The site on the bacterial protein YunG poses a mixed chemical problem. A patch of hydrophobic side chains lies among glutamates, lysines and loops with exposed backbone, so a binder has to cover the nonpolar surface while satisfying the polar groups around it.

The target sequence is: MDHVQRKQIYEALIKSWSIETSSKWTIENPAKGQCGVTALVVQDIYGGEIKKTKVRKAWHFYNFIDGQRFDFTEAQFNEKLNYMDIESNREEAFADTNEKQYSMLKKKITKELKLSFDS

The starting design, a 68-residue minibinder, is: MTEEELKKLAKIIRNNVDALIAEAEDFVRRFVKENGNMKELIREVAKIDRVAGFYLRRFLRRIFRRRQ

Predicted starting complex, target first:
Amino acid sequence: MDHVQRKQIYEALIKSWSIETSSKWTIENPAKGQCGVTALVVQDIYGGEIKKTKVRKAWHFYNFIDGQRFDFTEAQFNEKLNYMDIESNREEAFADTNEKQYSMLKKKITKELKLSFDS
Amino acid sequence: MTEEELKKLAKIIRNNVDALIAEAEDFVRRFVKENGNMKELIREVAKIDRVAGFYLRRFLRRIFRRRQ
Repeated sequence: MDHVQRKQIYEALIKSWSIETSSKWTIENPAKGQCGVTALVVQDIYGGEIKKTKVRKAWHFYNFIDGQRFDFTEAQFNEKLNYMDIESNREEAFADTNEKQYSMLKKKITKELKLSFDS
Repeated sequence: MTEEELKKLAKIIRNNVDALIAEAEDFVRRFVKENGNMKELIREVAKIDRVAGFYLRRFLRRIFRRRQ
């Protein structure tokens, strides 16, 4: 994933996250509760692996693409993360979300990426 | 803070995140002191520009991350 692609997907995610993609969403912390659903959608688009680390008492999911870590939802946390890069998968990440939230993020991200290419 | 000041902040954040970290710290700290609430500042900026609000939250977390 090159620098332009990373910026495009990141800003598209920020615009796409909503209460419909996570019940914990707020306008000031839009990535809150979005890590599982985001890891799934990013993997759908760019492939790669889903990995996880422990944050307090919960698992935090993120992407590894071409051997590089991409944690698009890191900003939801107020503390610095300790990335353990534990192997994970789509089933574990999906347990953190549901079909409605996942379908909604897929729909919104596709729309936002399309708008980015048209400018 | 006025809407014009919030718009200026959002533009600065959006366009200059990597280049402004050192230079913007005093500016953002003054805005936070005037509003008295970082959460409310982030909320108001995000209402104008979602991406700018997100970057503001990320920037403020970096500045204050080492408090504990």

The binder meets YunG with its third and fourth helices. Helix 3 lies against the target loop carrying Ile27 and Glu28, while helix 4 crosses the patch around Tyr10, Ile14 and Pro30 and reaches the stretch from Glu74 to Asn78. All structures and binding changes here come from computation, and none has been checked by experiment. Each trial is built on and compared with the best design so far, called the reference.

Trial 1 makes Arg61Asn in helix 4, where the arginine forms a salt bridge with target Glu74 and hydrogen-bonds to the backbone of Ala75 and Phe77. Predicted affinity is about the same, and the reference stays. The variant cannot be placed reliably on the target, so why it tolerates the loss is unclear.

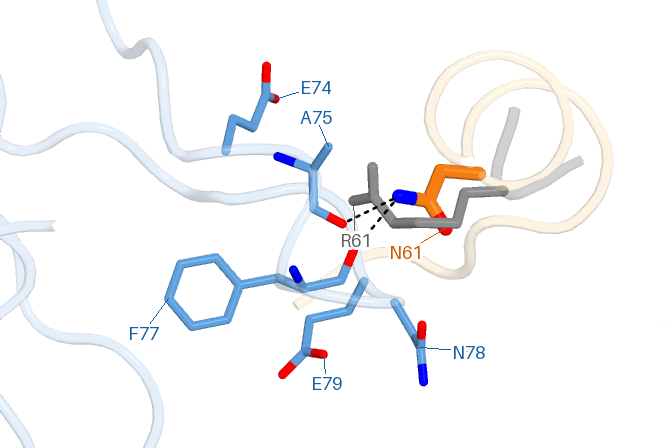
Arg61Asn beside target Glu74, Ala75 and Phe77, with the old side chain gray, the new one orange and target residues blue. The close-ups each come from a single predicted structure, whose polar contacts are dashed; the text goes by what most predictions agree on, which may be fewer bonds.

Trial 2, Ile48Leu, changes a helix 3 residue that has no steady contact with YunG. Predicted binding hardly moves, and the substitution is not kept. The bound arrangement is uncertain, but exchanging similar hydrophobic side chains outside the interface plausibly changes little.

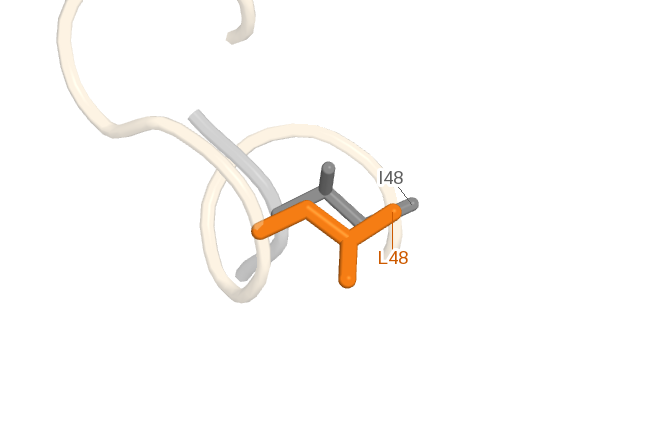
Ile48Leu, with no target residue near enough to draw.

Trial 3 combines Arg43Tyr + Phe54Arg + Arg58Ile. Binder Arg43 touches target Ile27 and pairs with Glu28, Phe54 sits among Tyr10, Ile14, Trp17, Pro30 and Ala75, and Arg58 rests on Ala75. The set is predicted to diminish binding and is dropped. No dependable model of the complex results. Removing a salt bridge and pushing a charge into a hydrophobic patch could both cost something.

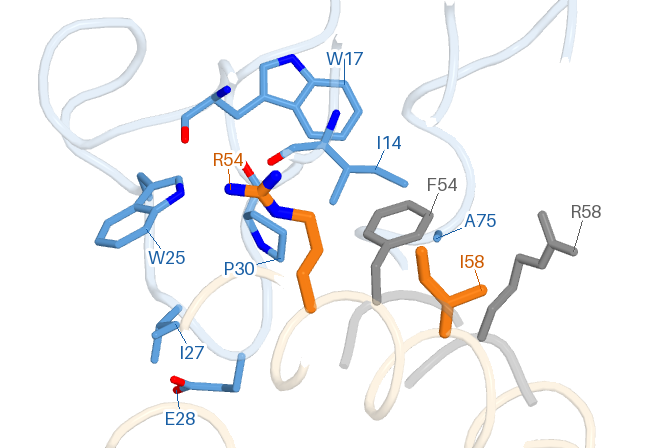
Phe54Arg and Arg58Ile, overlaid on the reference pose near target Ile14, Trp17, Pro30 and Ala75.

Trial 4 changes that same patch-covering phenylalanine alone, with Phe54Gln. Predicted affinity falls, so the reference stands. The glutamine's contacts are uncertain, but a polar amide is probably a poor partner for this largely nonpolar surface.

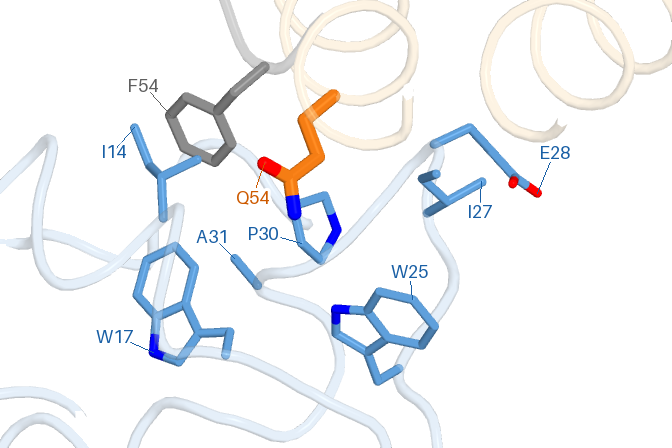
Phe54Gln, overlaid on the reference pose near target Ile14, Trp17 and Pro30.

In trial 5, Val51Arg + Arg58Tyr replaces a valine lying against target Glu11 and Lys15 and the arginine on Ala75. The pair lowers predicted affinity and is discarded. Without a trustworthy pose, one can only suggest that the bulky new residues fit badly, or that Arg51 is repelled by target Lys15.

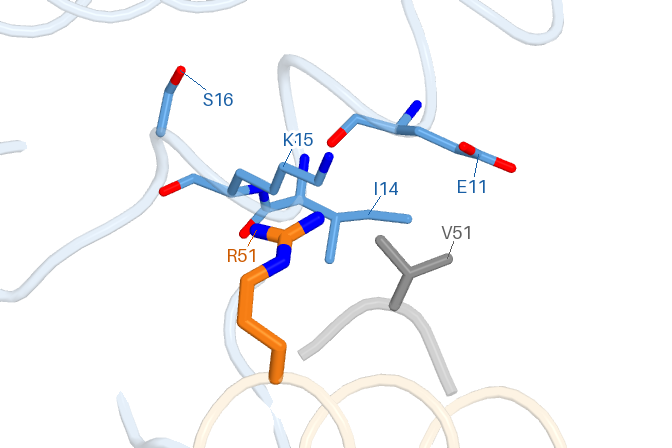
Val51Arg, overlaid on the reference pose near target Glu11, Ile14 and Lys15.

Trial 6, Glu3Leu + Leu60Ile, alters residues in helices 1 and 4, neither in regular contact with the target. Predicted binding is essentially unchanged, and neither is carried forward. The placement is unresolved, though the result suits two positions outside the interface.

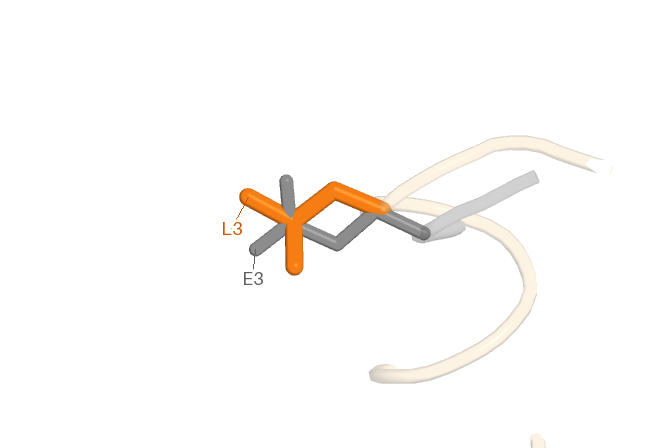
Glu3Leu, with no target residue within drawing range.

Trial 7 makes Phe54Val + Arg58Met, replacing the ring on the hydrophobic patch and the arginine on target Ala75. This is predicted to boost binding, and the variant becomes the reference. Val54 touches just Ile14 and Pro30, while Met58 reaches Tyr10 as well as Ala75. Binder Tyr55 also settles against Tyr10, and Arg61 and Arg65 gain hydrogen bonds to the backbone of target Glu74 and Asn78, respectively. A smaller, still nonpolar residue at 54 and a flexible, uncharged one at 58 may let the helix seat better, but their shares cannot be separated.

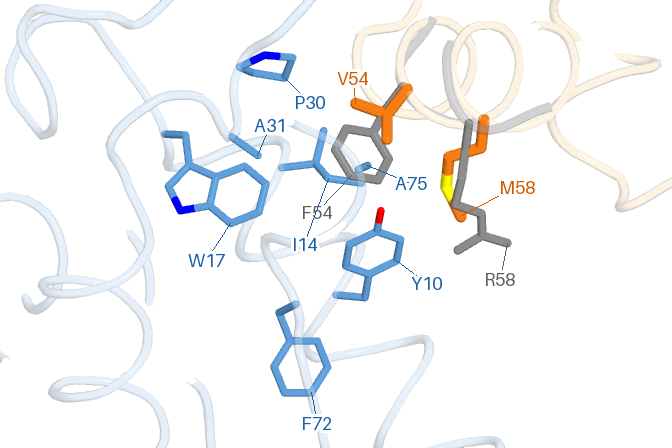
Phe54Val and Arg58Met with target Tyr10, Ile14, Pro30 and Ala75.

Trial 8 is Leu20Tyr, at a binder loop position with no lasting target contact. Predicted affinity rises, and Tyr20 is carried forward. The tyrosine does not engage YunG either. Elsewhere, binder Arg50 now touches target Trp25, and binder Arg14 moves away from the like charge of target Lys15. The effect seems indirect, and these shifts need not be its cause.

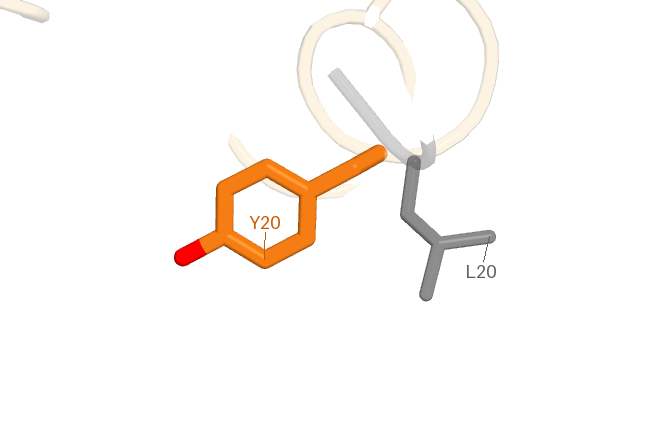
Leu20Tyr, too far from the target for any of its residues to appear.

Trial 9 pairs Asn37Ser + Arg61Lys. Asn37 is in a loop off the interface, whereas Arg61 now holds target Glu74 through both side chain and backbone, bonds to the Phe77 backbone and touches Ala75 and Asn78. Predicted affinity falls sharply, and the pair is rejected. Lys61 bonds to the backbone of Ala75 and Phe77 but lets go of Glu74, and the contact between binder Arg50 and Trp25 disappears. Lysine may be unable to span the partners that arginine's broad guanidinium group reaches in this pose. Still, the substitution is not isolated, and the starting design tolerated asparagine here.

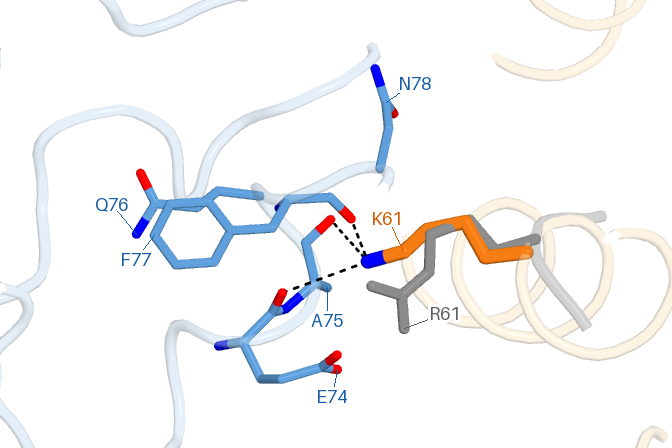
Arg61Lys beside target Glu74, Ala75, Phe77 and Asn78.

Trial 10, Ile42Lys + Arg61Val, changes the same arginine along with a helix 3 isoleucine that leans on target Glu28. A large loss of binding is predicted, so the reference holds. The variant has no well-defined position on YunG. Valine cannot supply arginine's polar bonds, and lysine may pack less well than isoleucine; either or both could be responsible.

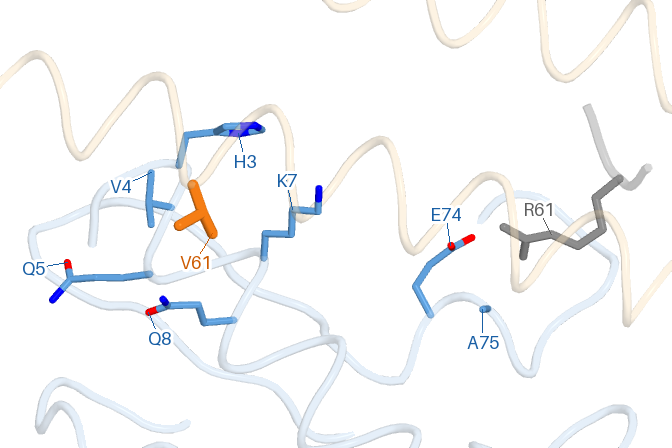
Arg61Val, overlaid on the reference pose with target residues including Lys7, Glu74 and Ala75.

Trial 11 reverses a charge in helix 1 with Glu3Lys, where the glutamate has no steady target partner. The substitution is predicted to boost binding and joins the reference. Lys3 has no partner either. Binder Arg50 leaves Trp25, Arg65 loses a bond to the Glu79 backbone, and Arg14 is again near target Lys15, so the contacts do not explain the gain. Long-range attraction to the site's glutamates is possible, and would fit the lack of gain with uncharged leucine in trial 6.

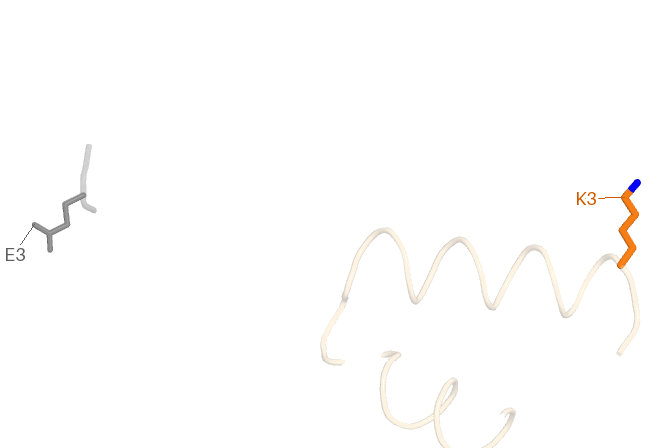
Glu3Lys, with the old binder overlaid on the new pose and no target residue in range.

Trial 12 makes Ile42Arg alone, at the isoleucine resting against target Glu28. Predicted affinity drops steeply, and isoleucine stays. A salt bridge might look plausible, but no reliable complex emerges. Together with trial 10, this suggests that the position suits compact nonpolar packing better than a long, charged side chain.

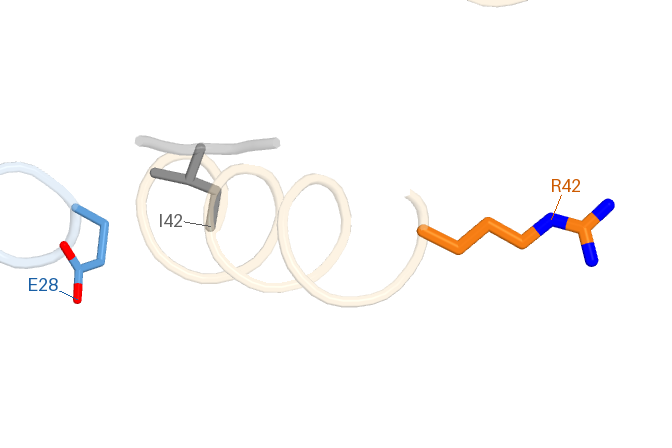
Ile42Arg, overlaid on the reference pose beside target Glu28.

In trial 13, Ile63Leu + Phe64Glu changes two residues late in helix 4 that do not consistently touch YunG. Predicted affinity rises, and both are kept. Neither new residue meets the target, but neighbouring Arg65 gains hydrogen bonds to the backbone of target Asn78 and Glu79. The pair may help by adjusting how the end of the helix sits.

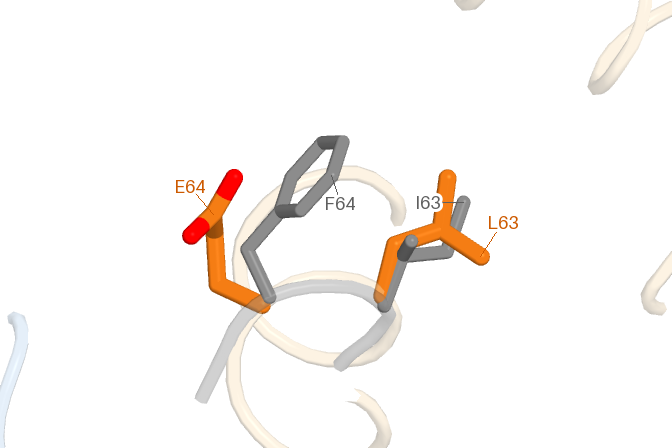
Ile63Leu and Phe64Glu, with no target residue close enough to show.

Trial 14 makes Ile42His + Ala46Tyr + Val51His. On the target, Ile42 touches Glu28, Ala46 touches Ile27, and Val51 lies against Glu11, Ile14 and Lys15. The combination is predicted to diminish binding greatly and is dropped. Its contacts cannot be assigned with confidence, but rings in place of these aliphatic side chains may crowd the interface.

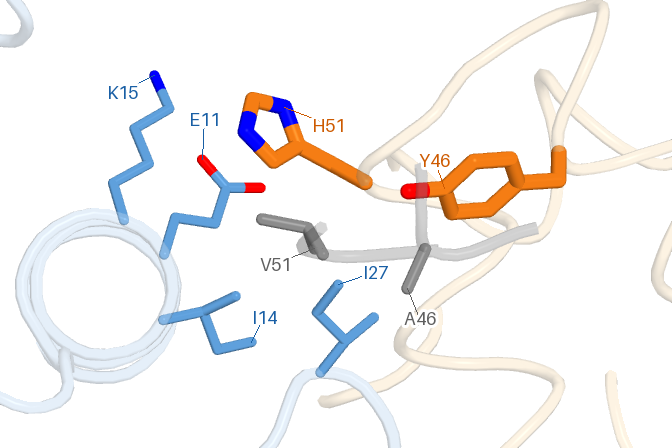
Val51His and Ala46Tyr with target Glu11, Ile14, Lys15 and Ile27.

Trial 15, Ile42Val + Arg50Leu, shortens the residue on target Glu28 and replaces an arginine that only grazes Ile14, Lys15, Trp17 and Trp25. Predicted affinity falls, leaving the reference unchanged. Val42 still touches Glu28 and Leu50 rests against Ile14, so the contacts offer no clear reason. Slightly reduced packing at 42 or the lost positive charge could contribute.

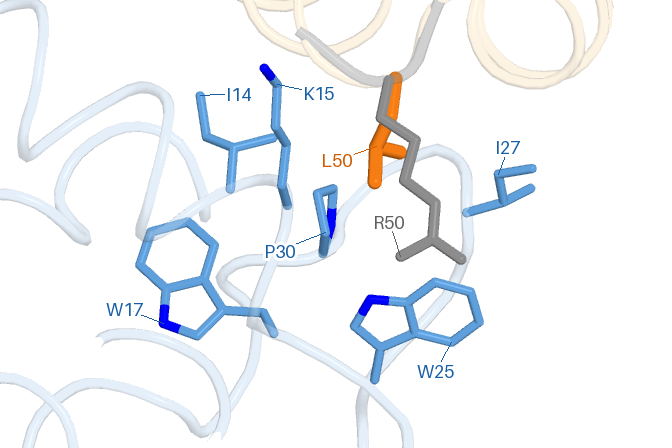
Arg50Leu among target Ile14, Lys15, Trp17 and Trp25.

Trial 16 is Ala46Phe, where the alanine's methyl group meets target Ile27. The predicted loss of binding is large, and alanine is retained. The ring reaches Ile27, Glu28 and Pro30, and binder Arg61 gains a bond to the Ala75 backbone. However, binder Lys39 and Ile42 both lose Glu28, including the lysine's salt bridge. The phenylalanine probably wedges helix 3 away from the loop, gaining contacts at its neighbours' expense.

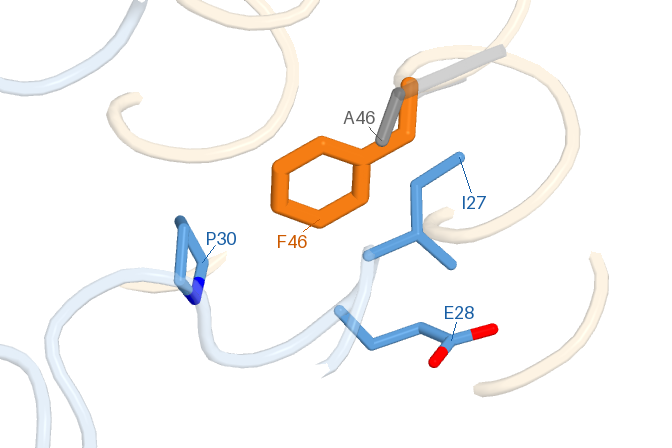
Ala46Phe beside target Ile27, Glu28 and Pro30.

Trial 17, Lys39Thr, replaces the lysine that lies against target Glu28 and pairs with its charge. Predicted affinity holds roughly level, and the reference keeps lysine. Threonine preserves the contact without the salt bridge. That bridge thus seems dispensable, perhaps because binder Arg43 also pairs with Glu28, and its loss alone is unlikely to explain trial 16.

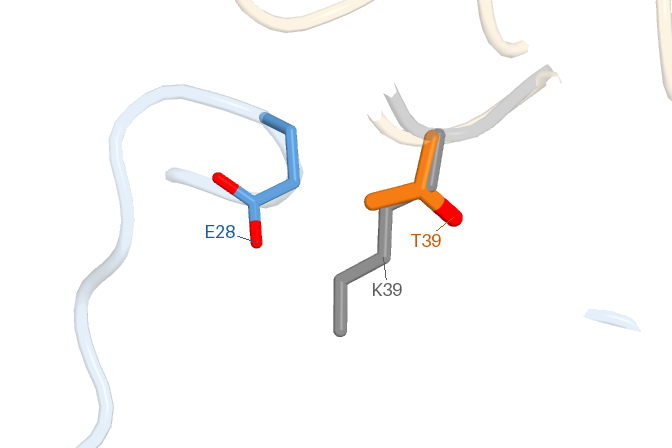
Lys39Thr beside target Glu28.

Trial 18 combines Thr2Ser + Val17Pro + Leu60Ile, at two loop positions and one in helix 4, all without stable target contacts. Together they are predicted to boost binding, giving a new reference. The new residues also stay off the target, so the contacts leave the gain unexplained. Proline might stiffen its loop, but nothing isolates that effect.

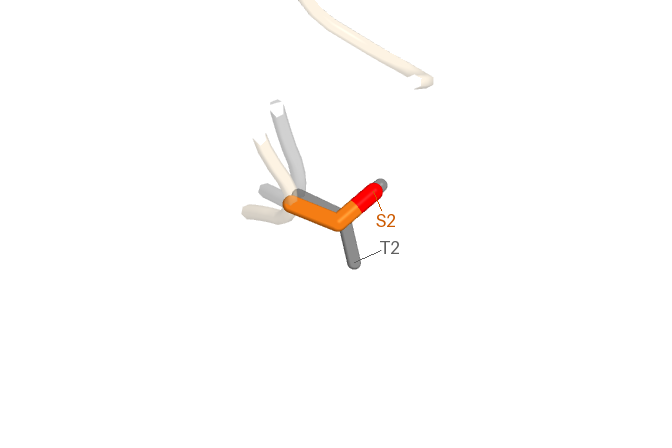
Thr2Ser, with no target residue near enough to appear.

Trial 19 makes Lys39Tyr + Ala46Phe + Arg61Leu, replacing the partners of target Glu28, of Ile27, and of Glu74, Phe77 and Asn78, respectively. Predicted affinity falls a long way, and the set is rejected. Tyr39 only brushes the target, Phe46 meets Trp25, Ile27 and Pro30, and Leu61 touches Asn78 without polar bonds. Binder Met58 loses Tyr10, Arg65 trades its Asn78 backbone bond for a salt bridge with Glu74, and Arg50 bonds to the Lys15 backbone. Bulk at 46, unfavorable alone, is a likely contributor, and the lost bonds at 61 may add to it.

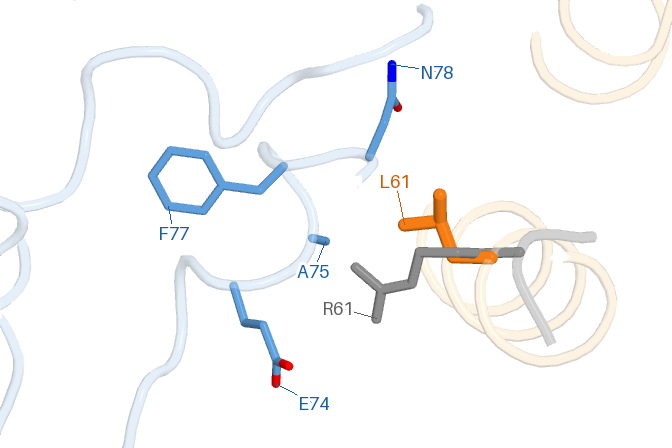
Arg61Leu beside target Glu74, Ala75, Phe77 and Asn78.

The best design overall is the one from trial 18: MSKEELKKLAKIIRNNPDAYIAEAEDFVRRFVKENGNMKELIREVAKIDRVAGVYLRMFIRRLERRRQ

It carries Thr2Ser + Glu3Lys + Val17Pro + Leu20Tyr + Phe54Val + Arg58Met + Leu60Ile + Ile63Leu + Phe64Glu. Its predicted binding is far better than that of the start, and its interface is modelled with confidence.

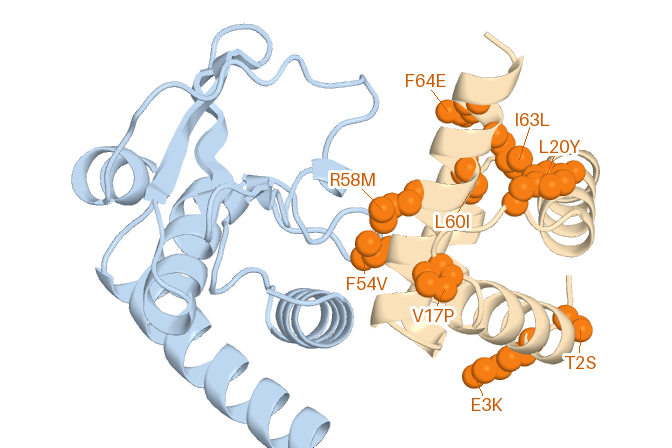
The final complex, with the target pale blue, the binder pale orange and side chains that differ from the start as orange spheres.

Against YunG, the predictions favor a nonpolar centre on helix 4. Binder Val51, Val54 and Met58 cover the surface around target Tyr10, Ile14, Pro30 and Ala75, while Tyr55 lies against Tyr10 and hydrogen-bonds to Glu11. Arginines serve the polar border: binder Arg57, Arg61 and Arg65 bond to the target backbone between Glu74 and Glu79, and Arg14, Arg43 and Arg61 pair with target Glu11, Glu28 and Glu74. On helix 3, the models prefer isoleucine at 42 and a small residue at 46, close against the target's Ile27 and Glu28, while 39 accepts lysine or threonine.

The predictions disfavor a polar residue at 54, a long positive side chain at 42 and an aromatic ring at 46. Large polar residues at 51 and replacing Arg61 in the later designs also look risky, although that evidence comes only from combined substitutions. Positions outside the interface deserve attention too, since most of the steps that raise predicted affinity change no residue in steady contact with the target.